# Side-chain replacements in a minibinder against an HPt domain

The target was an HPt (histidine phosphotransfer) domain-containing protein from Acidobacteriota, possibly a single domain of it.

Target sequence: MAEQLNGTTLELEVALSRVGGDAELLKEIASLFLEEYPKVLMDLRDALTREDGRLLERTAHGLKGSVSNFGARAAVEAAFRLENMGRARQFNEVDRALNTLEHALAALRPELESL

Starting 70-residue minibinder: SLEEIKKIVEKKFQELIEEYRELKKNPPFGKKSEDKKKLLRIIYNYFVLLGELEAEEEEEEEEEKEKEEE

The two are predicted to dock like this:
Amino acid sequence: MAEQLNGTTLELEVALSRVGGDAELLKEIASLFLEEYPKVLMDLRDALTREDGRLLERTAHGLKGSVSNFGARAAVEAAFRLENMGRARQFNEVDRALNTLEHALAALRPELESL
Amino acid sequence: SLEEIKKIVEKKFQELIEEYRELKKNPPFGKKSEDKKKLLRIIYNYFVLLGELEAEEEEEEEEEKEKEEE
Repeated sequence: MAEQLNGTTLELEVALSRVGGDAELLKEIASLFLEEYPKVLMDLRDALTREDGRLLERTAHGLKGSVSNFGARAAVEAAFRLENMGRARQFNEVDRALNTLEHALAALRPELESL
Repeated sequence: SLEEIKKIVEKKFQELIEEYRELKKNPPFGKKSEDKKKLLRIIYNYFVLLGELEAEEEEEEEEEKEKEEE
């Protein structure tokens, strides 16, 4: 039976590998991410309001990189969709994609808090 | 190159992590919580930067594979 290695939120082994197996450091880094990501979400919504495709693309790209460090595939996928929408300057689905991203990050939060 | 930049950033990231670990093991005289917080912020910024560089490297590798299929 094939085992699914993708987590729906936090993949601990991926995250630990980024910090050399230092679980205490990972906990501290995760706390900083939790402080910062609400501002990133505000920047994404500002990009939608301004219909600023470049800002949307760059902000989503940075967030995609950040959450990939945690192996949080749902958040990565949502950020990737937003990045593509910004690149294509297609804003009709951005609000829906942002809601999906917010949901994925909300699911990630308690996992990062329990580190 | 992107690969060269990533190696430089990764090396600095590891150096910062070692510095942080030493600060925790051998705290200097008195309470240095602000120094520790400042270093952690820098480490976090490198953590984010590395994630961005890895995503860009994957895109570059995909472009190279597409050229090889010619």

The site was mostly helical. It combined hydrophobic target residues (Val19, Leu25, Ile29, Leu32, Phe33, Phe70) with acidic ones (Asp22, Glu24, Glu28, Glu36) and the basic Arg18 and Lys64.

All structures and binding effects were computed, not measured. Each variant was built on and compared with the best design so far, called the template. Below, residues belong to the binder unless assigned to the target.

## Ile17→Trp + Arg21→Asp + Arg41→Met

These replacements were predicted to make a looser binder than the starting template. Trp17 kept contact with target Leu25 and reached target Asp22, but Asp21 and Met41 gave up salt bridges to target Asp22 and Glu36. Glu54 also lost target Arg18. The added packing apparently could not repay the lost charge pairs.

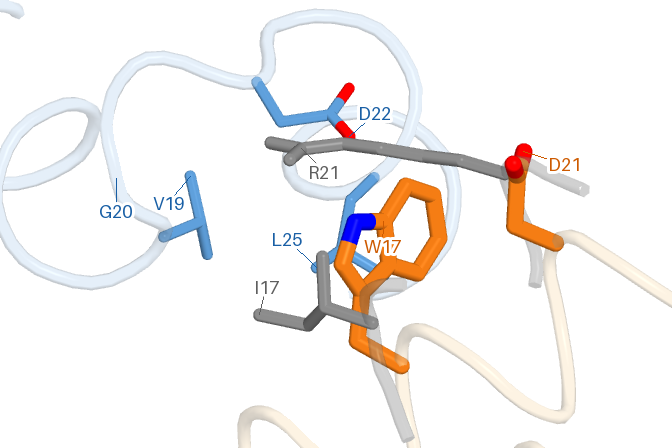
Ile17→Trp + Arg21→Asp near target Asp22 and Leu25, with old side chains gray, new ones orange and target residues blue. Here and below, any dashes link polar atoms that lie close in one sampled model; the discussion ignores those that don't recur across predictions.

## Leu40→Arg + Tyr44→Thr

Predicted binding was sharply down. Leu40 and Tyr44 had together covered target Glu28, Ile29, Leu32 and Phe33. The variant could not be placed reliably, perhaps because a charge and a short polar side chain suited this largely hydrophobic surface poorly.

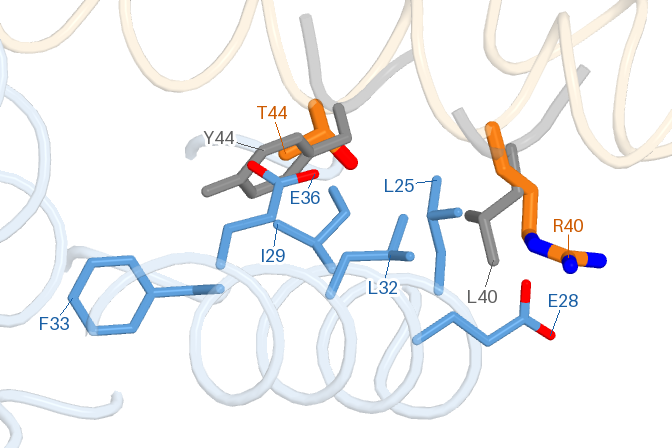
Leu40→Arg + Tyr44→Thr near target Glu28, Ile29, Leu32 and Phe33.

## Lys24→Arg + Tyr44→Phe + Glu52→Lys

Computed affinity improved, and this variant became the template. Arg24 paired with target Asp22 and Glu24, whereas lysine had paired with target Glu24 and Glu28. Phe44 kept the ring's hydrophobic contacts without the hydroxyl, Lys52 stayed against target Gly62, and Glu56 gained a hydrogen bond to target His61. No single replacement could be credited.

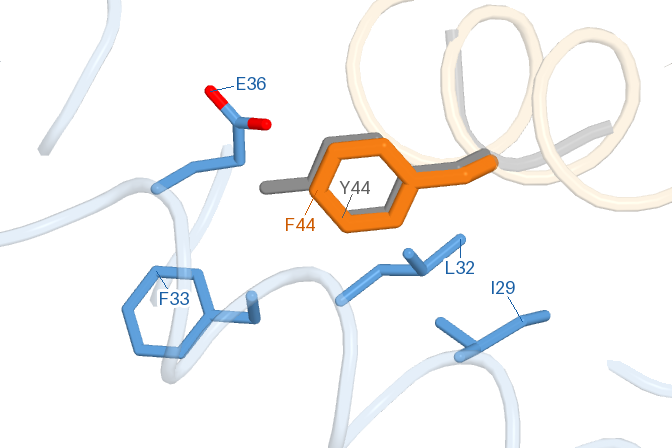
Tyr44→Phe near target Ile29, Leu32 and Phe33.

## Arg24→Gln + Phe44→Gln + Lys52→Phe

The modelled variant engaged the target far less tightly than the template did, with no dependable binding arrangement. Removing both Arg24's charge and Phe44's ring plausibly undermined two anchors at once.

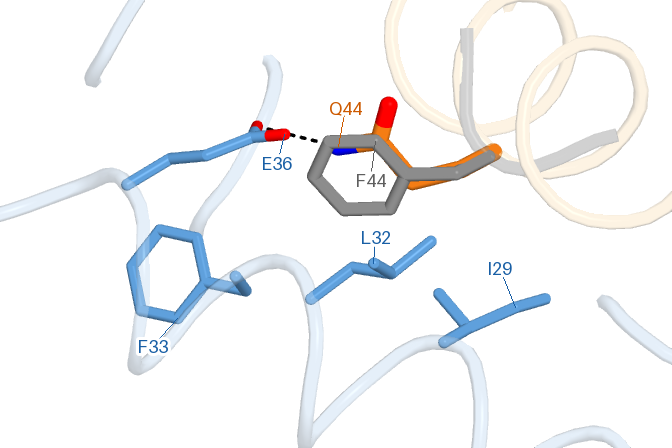
Phe44→Gln near target Ile29, Leu32 and Phe33.

## Phe44→Val + Phe47→Tyr

Per the model, this pair probably impaired recognition. Tyr47 preserved the phenylalanine's contacts and added a hydrogen bond to the backbone of target Asn69. The shorter Val44 no longer reached target Phe33, although either replacement could have carried the cost.

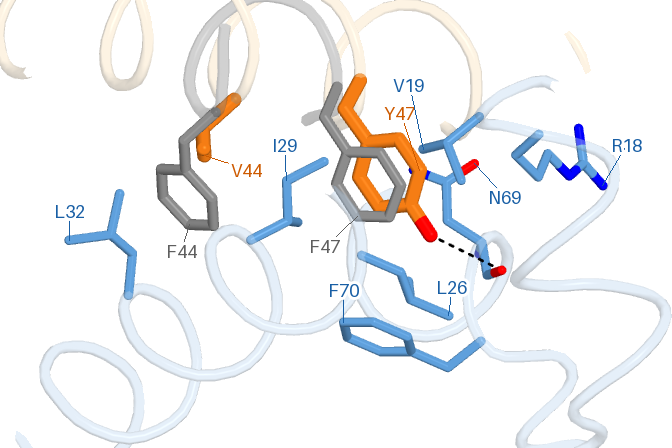
Phe44→Val + Phe47→Tyr near target Ile29, Leu32, Asn69 and Phe70.

## Val48→Lys + Ala55→Val

These replacements made a tighter binder in the prediction, and both were carried forward. Val48 had rested on target Ser66; Lys48 instead took over Arg41's salt bridge to target Glu36. Val55 lay against target Lys64 and Gly65, where alanine had made little contact. Both the new pairing and the fuller packing may have helped.

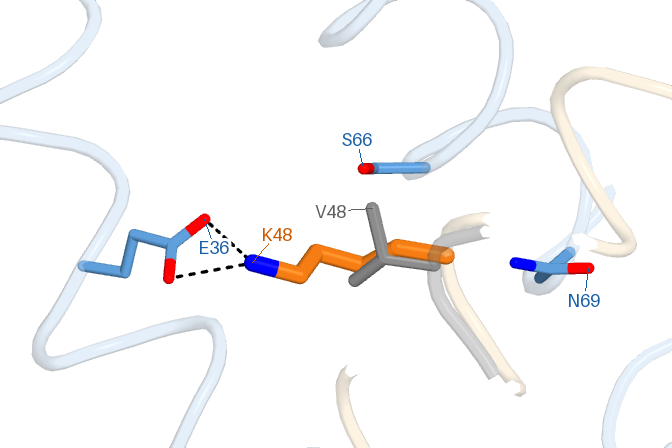
Val48→Lys near target Glu36, Ser66 and Asn69.

## Phe44→Tyr + Glu56→Tyr

The computed call was that binding went down. Tyr44 kept its packing and added a hydrogen bond to target Glu36, while Tyr56 lost the glutamate's hydrogen bond to target His61. That loss, or the cost of taking a hydroxyl out of water, may have outweighed the gain.

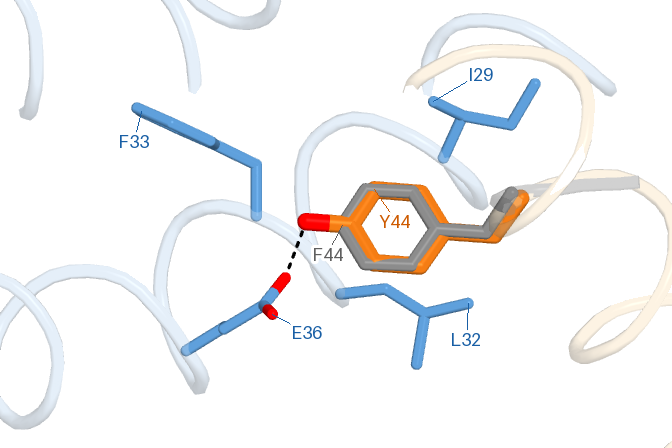
Phe44→Tyr near target Phe33 and Glu36.

## Arg41→Gln + Phe44→Val + Lys48→Met

Predicted affinity was severely compromised. Position 41 stayed marginal, but Val44 lost target Phe33 and Glu36. Met48 reached target Phe33 and Ser66 yet could not form the lysine's salt bridge, so its packing seemed a poor substitute for ring and charge together.

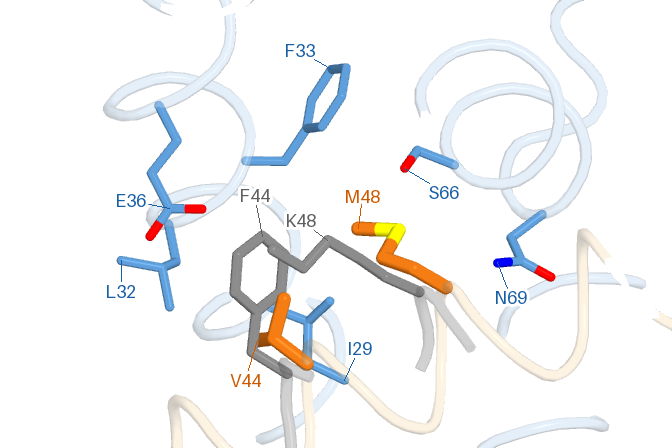
Phe44→Val + Lys48→Met near target Phe33, Glu36 and Ser66.

## Arg21→Ala + Arg41→Ile

This variant was expected to engage the target about as tightly as the template, which was retained. Ala21 lost the salt bridge to target Asp22, while Ile41 settled against target Leu32 and Phe13 against target Val19. Either the bridge mattered little or the new packing offset it.

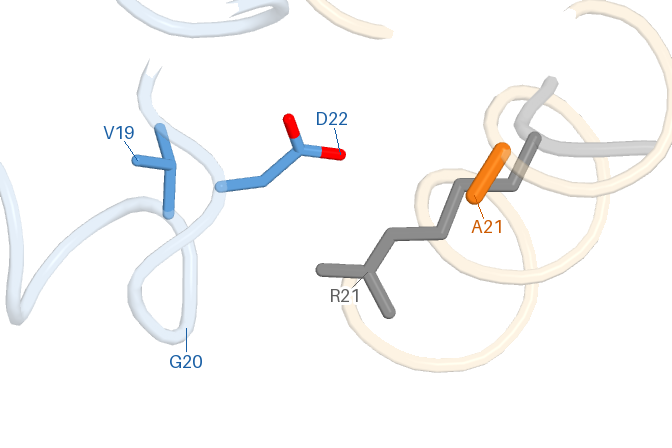
Arg21→Ala near target Val19, Gly20 and Asp22.

## Arg24→Lys + Phe44→His + Lys48→Tyr

In the model, recognition was greatly impaired. Lys24 lost target Glu24, and the more polar His44 lost target Phe33 and Glu36. Tyr48 spread over target Phe33, Gly62, Gly65 and Ser66 but forfeited the salt bridge. Again, packing at position 48 did not rescue the combination.

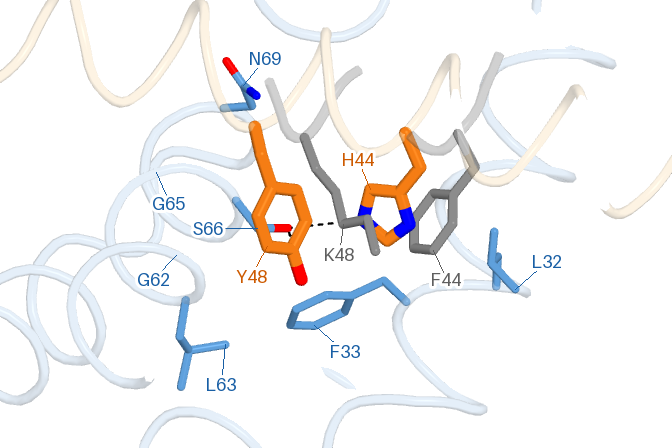
Phe44→His + Lys48→Tyr near target Leu32, Phe33, Gly62 and Ser66.

## Ile17→Val + Tyr20→Phe + Arg24→Leu

These replacements were predicted to make a much looser binder. Val17 lost target Val19, Phe20 lacked the hydroxyl that had bonded to target Glu28, and Leu24 could not pair with target Asp22 or Glu24. This acidic stretch appeared to need polar partners.

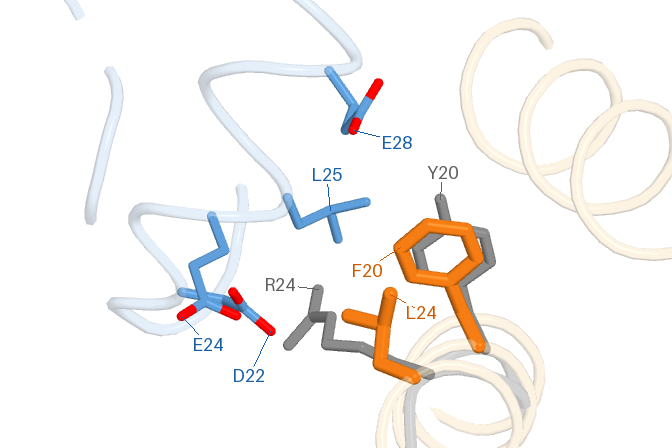
Tyr20→Phe + Arg24→Leu near target Asp22, Glu24 and Glu28.

## Phe47→Ala + Glu54→Asp

Modelled binding was down. Phe47 had nestled among target Arg18, Val19, Ile29, Asn69 and Phe70; alanine kept only the backbone hydrogen bond to target Asn69. Since Asp54 preserved the salt bridge to target Arg18, the missing ring was the likelier cause.

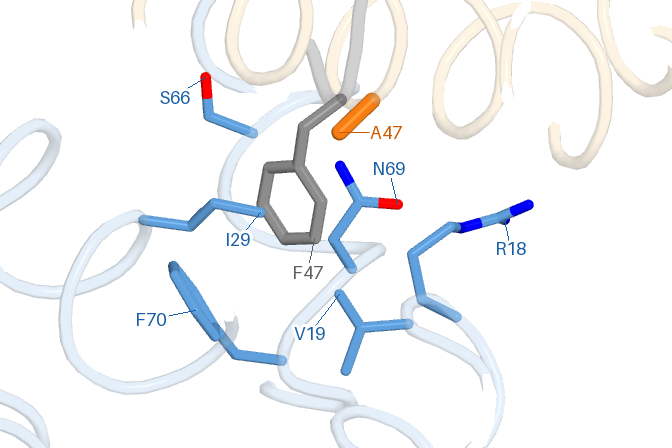
Phe47→Ala near target Val19, Ile29, Asn69 and Phe70.

## Phe13→Tyr + Phe47→Ala + Val55→Ala

Computed affinity was heavily compromised. Tyr13 gained a hydrogen bond to the backbone of target Arg18, but Ala47 shed the ring's packing and Ala55 only grazed target Lys64. Trimming two packing side chains probably overwhelmed the new bond.

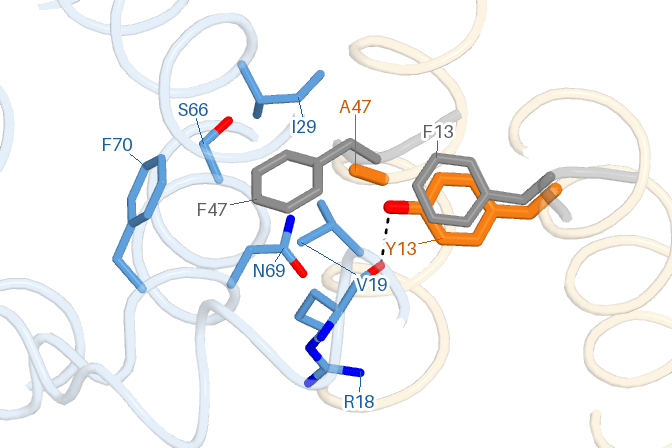
Phe13→Tyr + Phe47→Ala near target Arg18, Val19 and Phe70.

## Leu40→Met + Glu59→Ile

The modelled binder held the target less tightly than the template did. Met40 extended leucine's contacts to target Leu25 and Ile29. Ile59 removed a like-charge approach to target Glu83, but also the salt bridge to target Lys64, which may have mattered more.

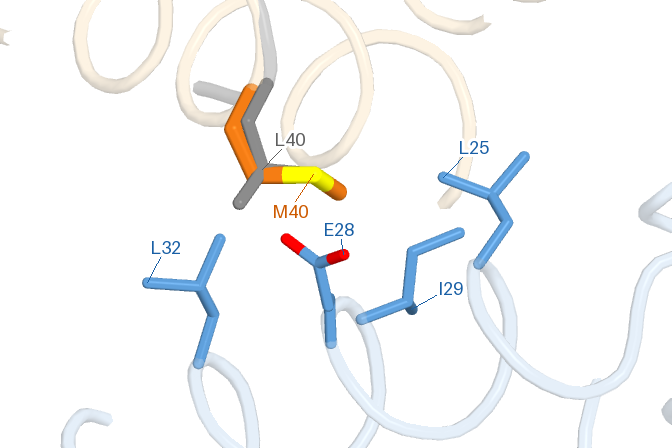
Leu40→Met near target Leu25, Glu28, Ile29 and Leu32.

## Phe13→Tyr + Glu54→Gln

Per the model, this pair probably enhanced recognition, and it entered the template. Phe13 had only brushed target Arg18, whereas Tyr13 hydrogen-bonded to its backbone. Gln54 surrendered the salt bridge to that arginine, and Lys52 gained contact with target His61. The backbone bond may have been worth more than the charge pair, but neither replacement was tested alone.

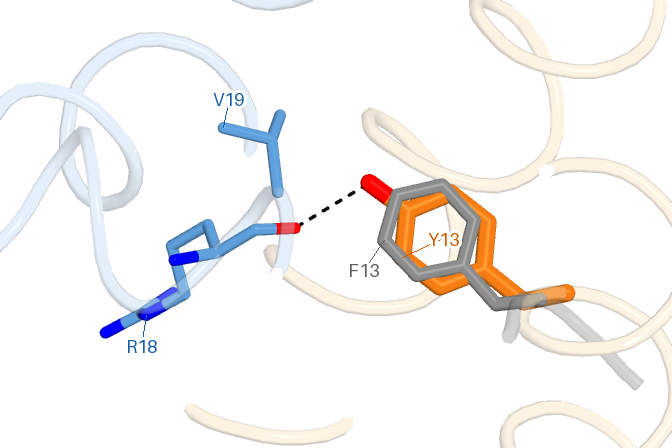
Phe13→Tyr near target Arg18 and Val19.

## Ile17→Val + Arg24→Lys + Ile43→Met

Predicted binding fell steeply. Val17 largely withdrew from target Leu25 as Met43 moved onto it. Lys24 kept both salt bridges but lost arginine's packing against target Glu24, while Tyr20 and Leu40 lost packing against target Glu28 and Leu32, respectively. Charge pairing without a close fit seemed insufficient.

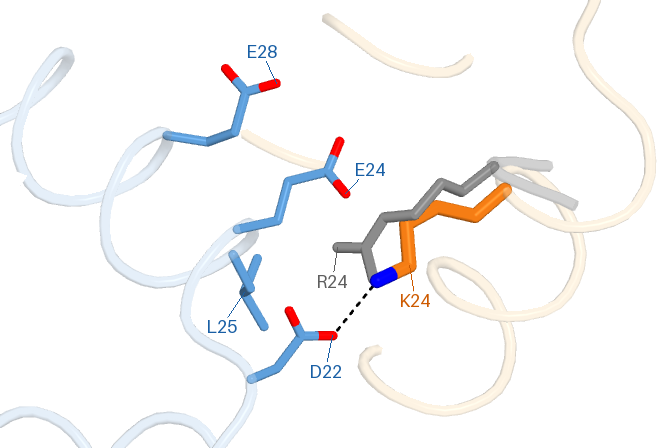
Arg24→Lys near target Asp22 and Glu24.

## Lys11→Ala + Glu62→Ile

Computed affinity was essentially unaltered, and the template stayed. Neither position made lasting contact with the target before or after replacement, which probably explained the indifference.

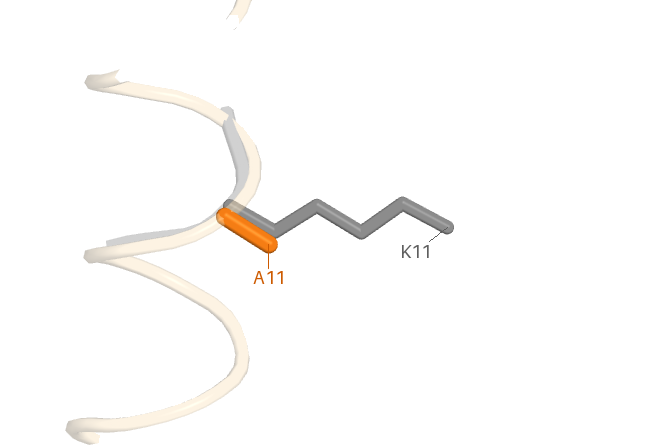
Lys11→Ala, with no target residue close enough to draw.

## Tyr13→Glu + Phe47→Tyr

This variant was predicted to engage the target less tightly than the template. Glu13 lost the hydrogen bond to the backbone of target Arg18 and formed no salt bridge in exchange. Tyr47 kept the ring contacts and bonded to the backbone of target Ala15, apparently without compensating.

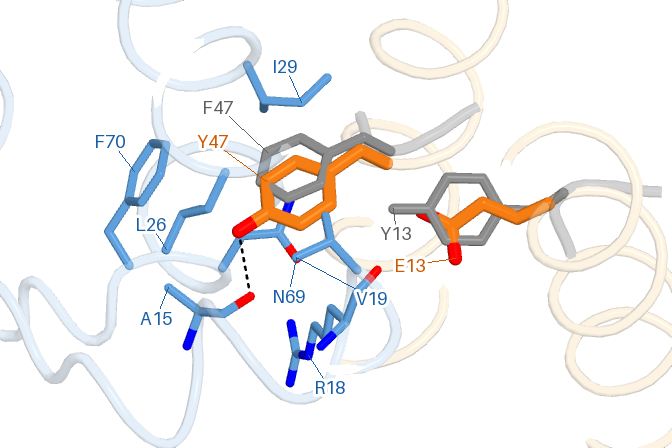
Tyr13→Glu + Phe47→Tyr near target Ala15, Arg18 and Asn69.

## The final design and the target's preferences

The best design carried Phe13→Tyr + Lys24→Arg + Tyr44→Phe + Val48→Lys + Glu52→Lys + Glu54→Gln + Ala55→Val. Its predicted binding was far better than that of the start, and its interface was modelled with confidence.

Final sequence: SLEEIKKIVEKKYQELIEEYRELRKNPPFGKKSEDKKKLLRIIFNYFKLLGKLQVEEEEEEEEEKEKEEE

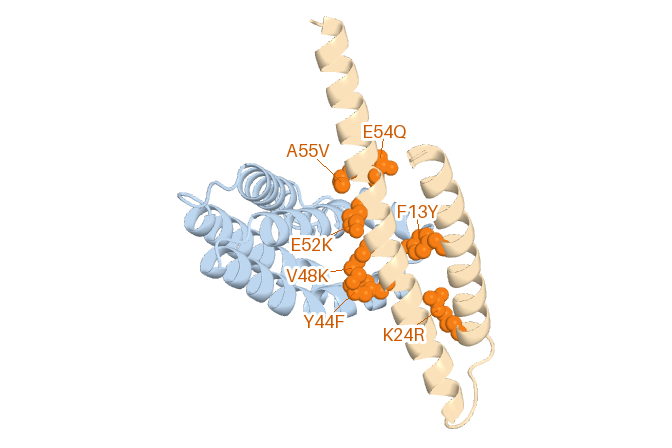
The final complex, with the target pale blue, the binder pale orange and side chains differing from the start as orange spheres.

The predictions favored a hydrophobic center on the binder's second helix: Leu40 and Phe44 over the target patch around Leu32, Phe47 among target Val19, Ile29 and Phe70, and Val55 against target Lys64 and Gly65. Alongside it, they favored Lys48, Glu56 and Glu59 as partners for target Glu36, His61 and Lys64, respectively.

On the first helix, they favored Ile17 against target Leu25, tyrosine hydroxyls at 13 and 20 for the target's Arg18 backbone and Glu28, and arginine at 24 for target Asp22 and Glu24.

Because replacements came in groups, these individual preferences remained inferences. The predictions disfavored combinations that put a smaller or more polar side chain in place of Phe44, removed the ring at 47, or stripped polar partners from the target's acidic stretch, even when new contacts formed elsewhere.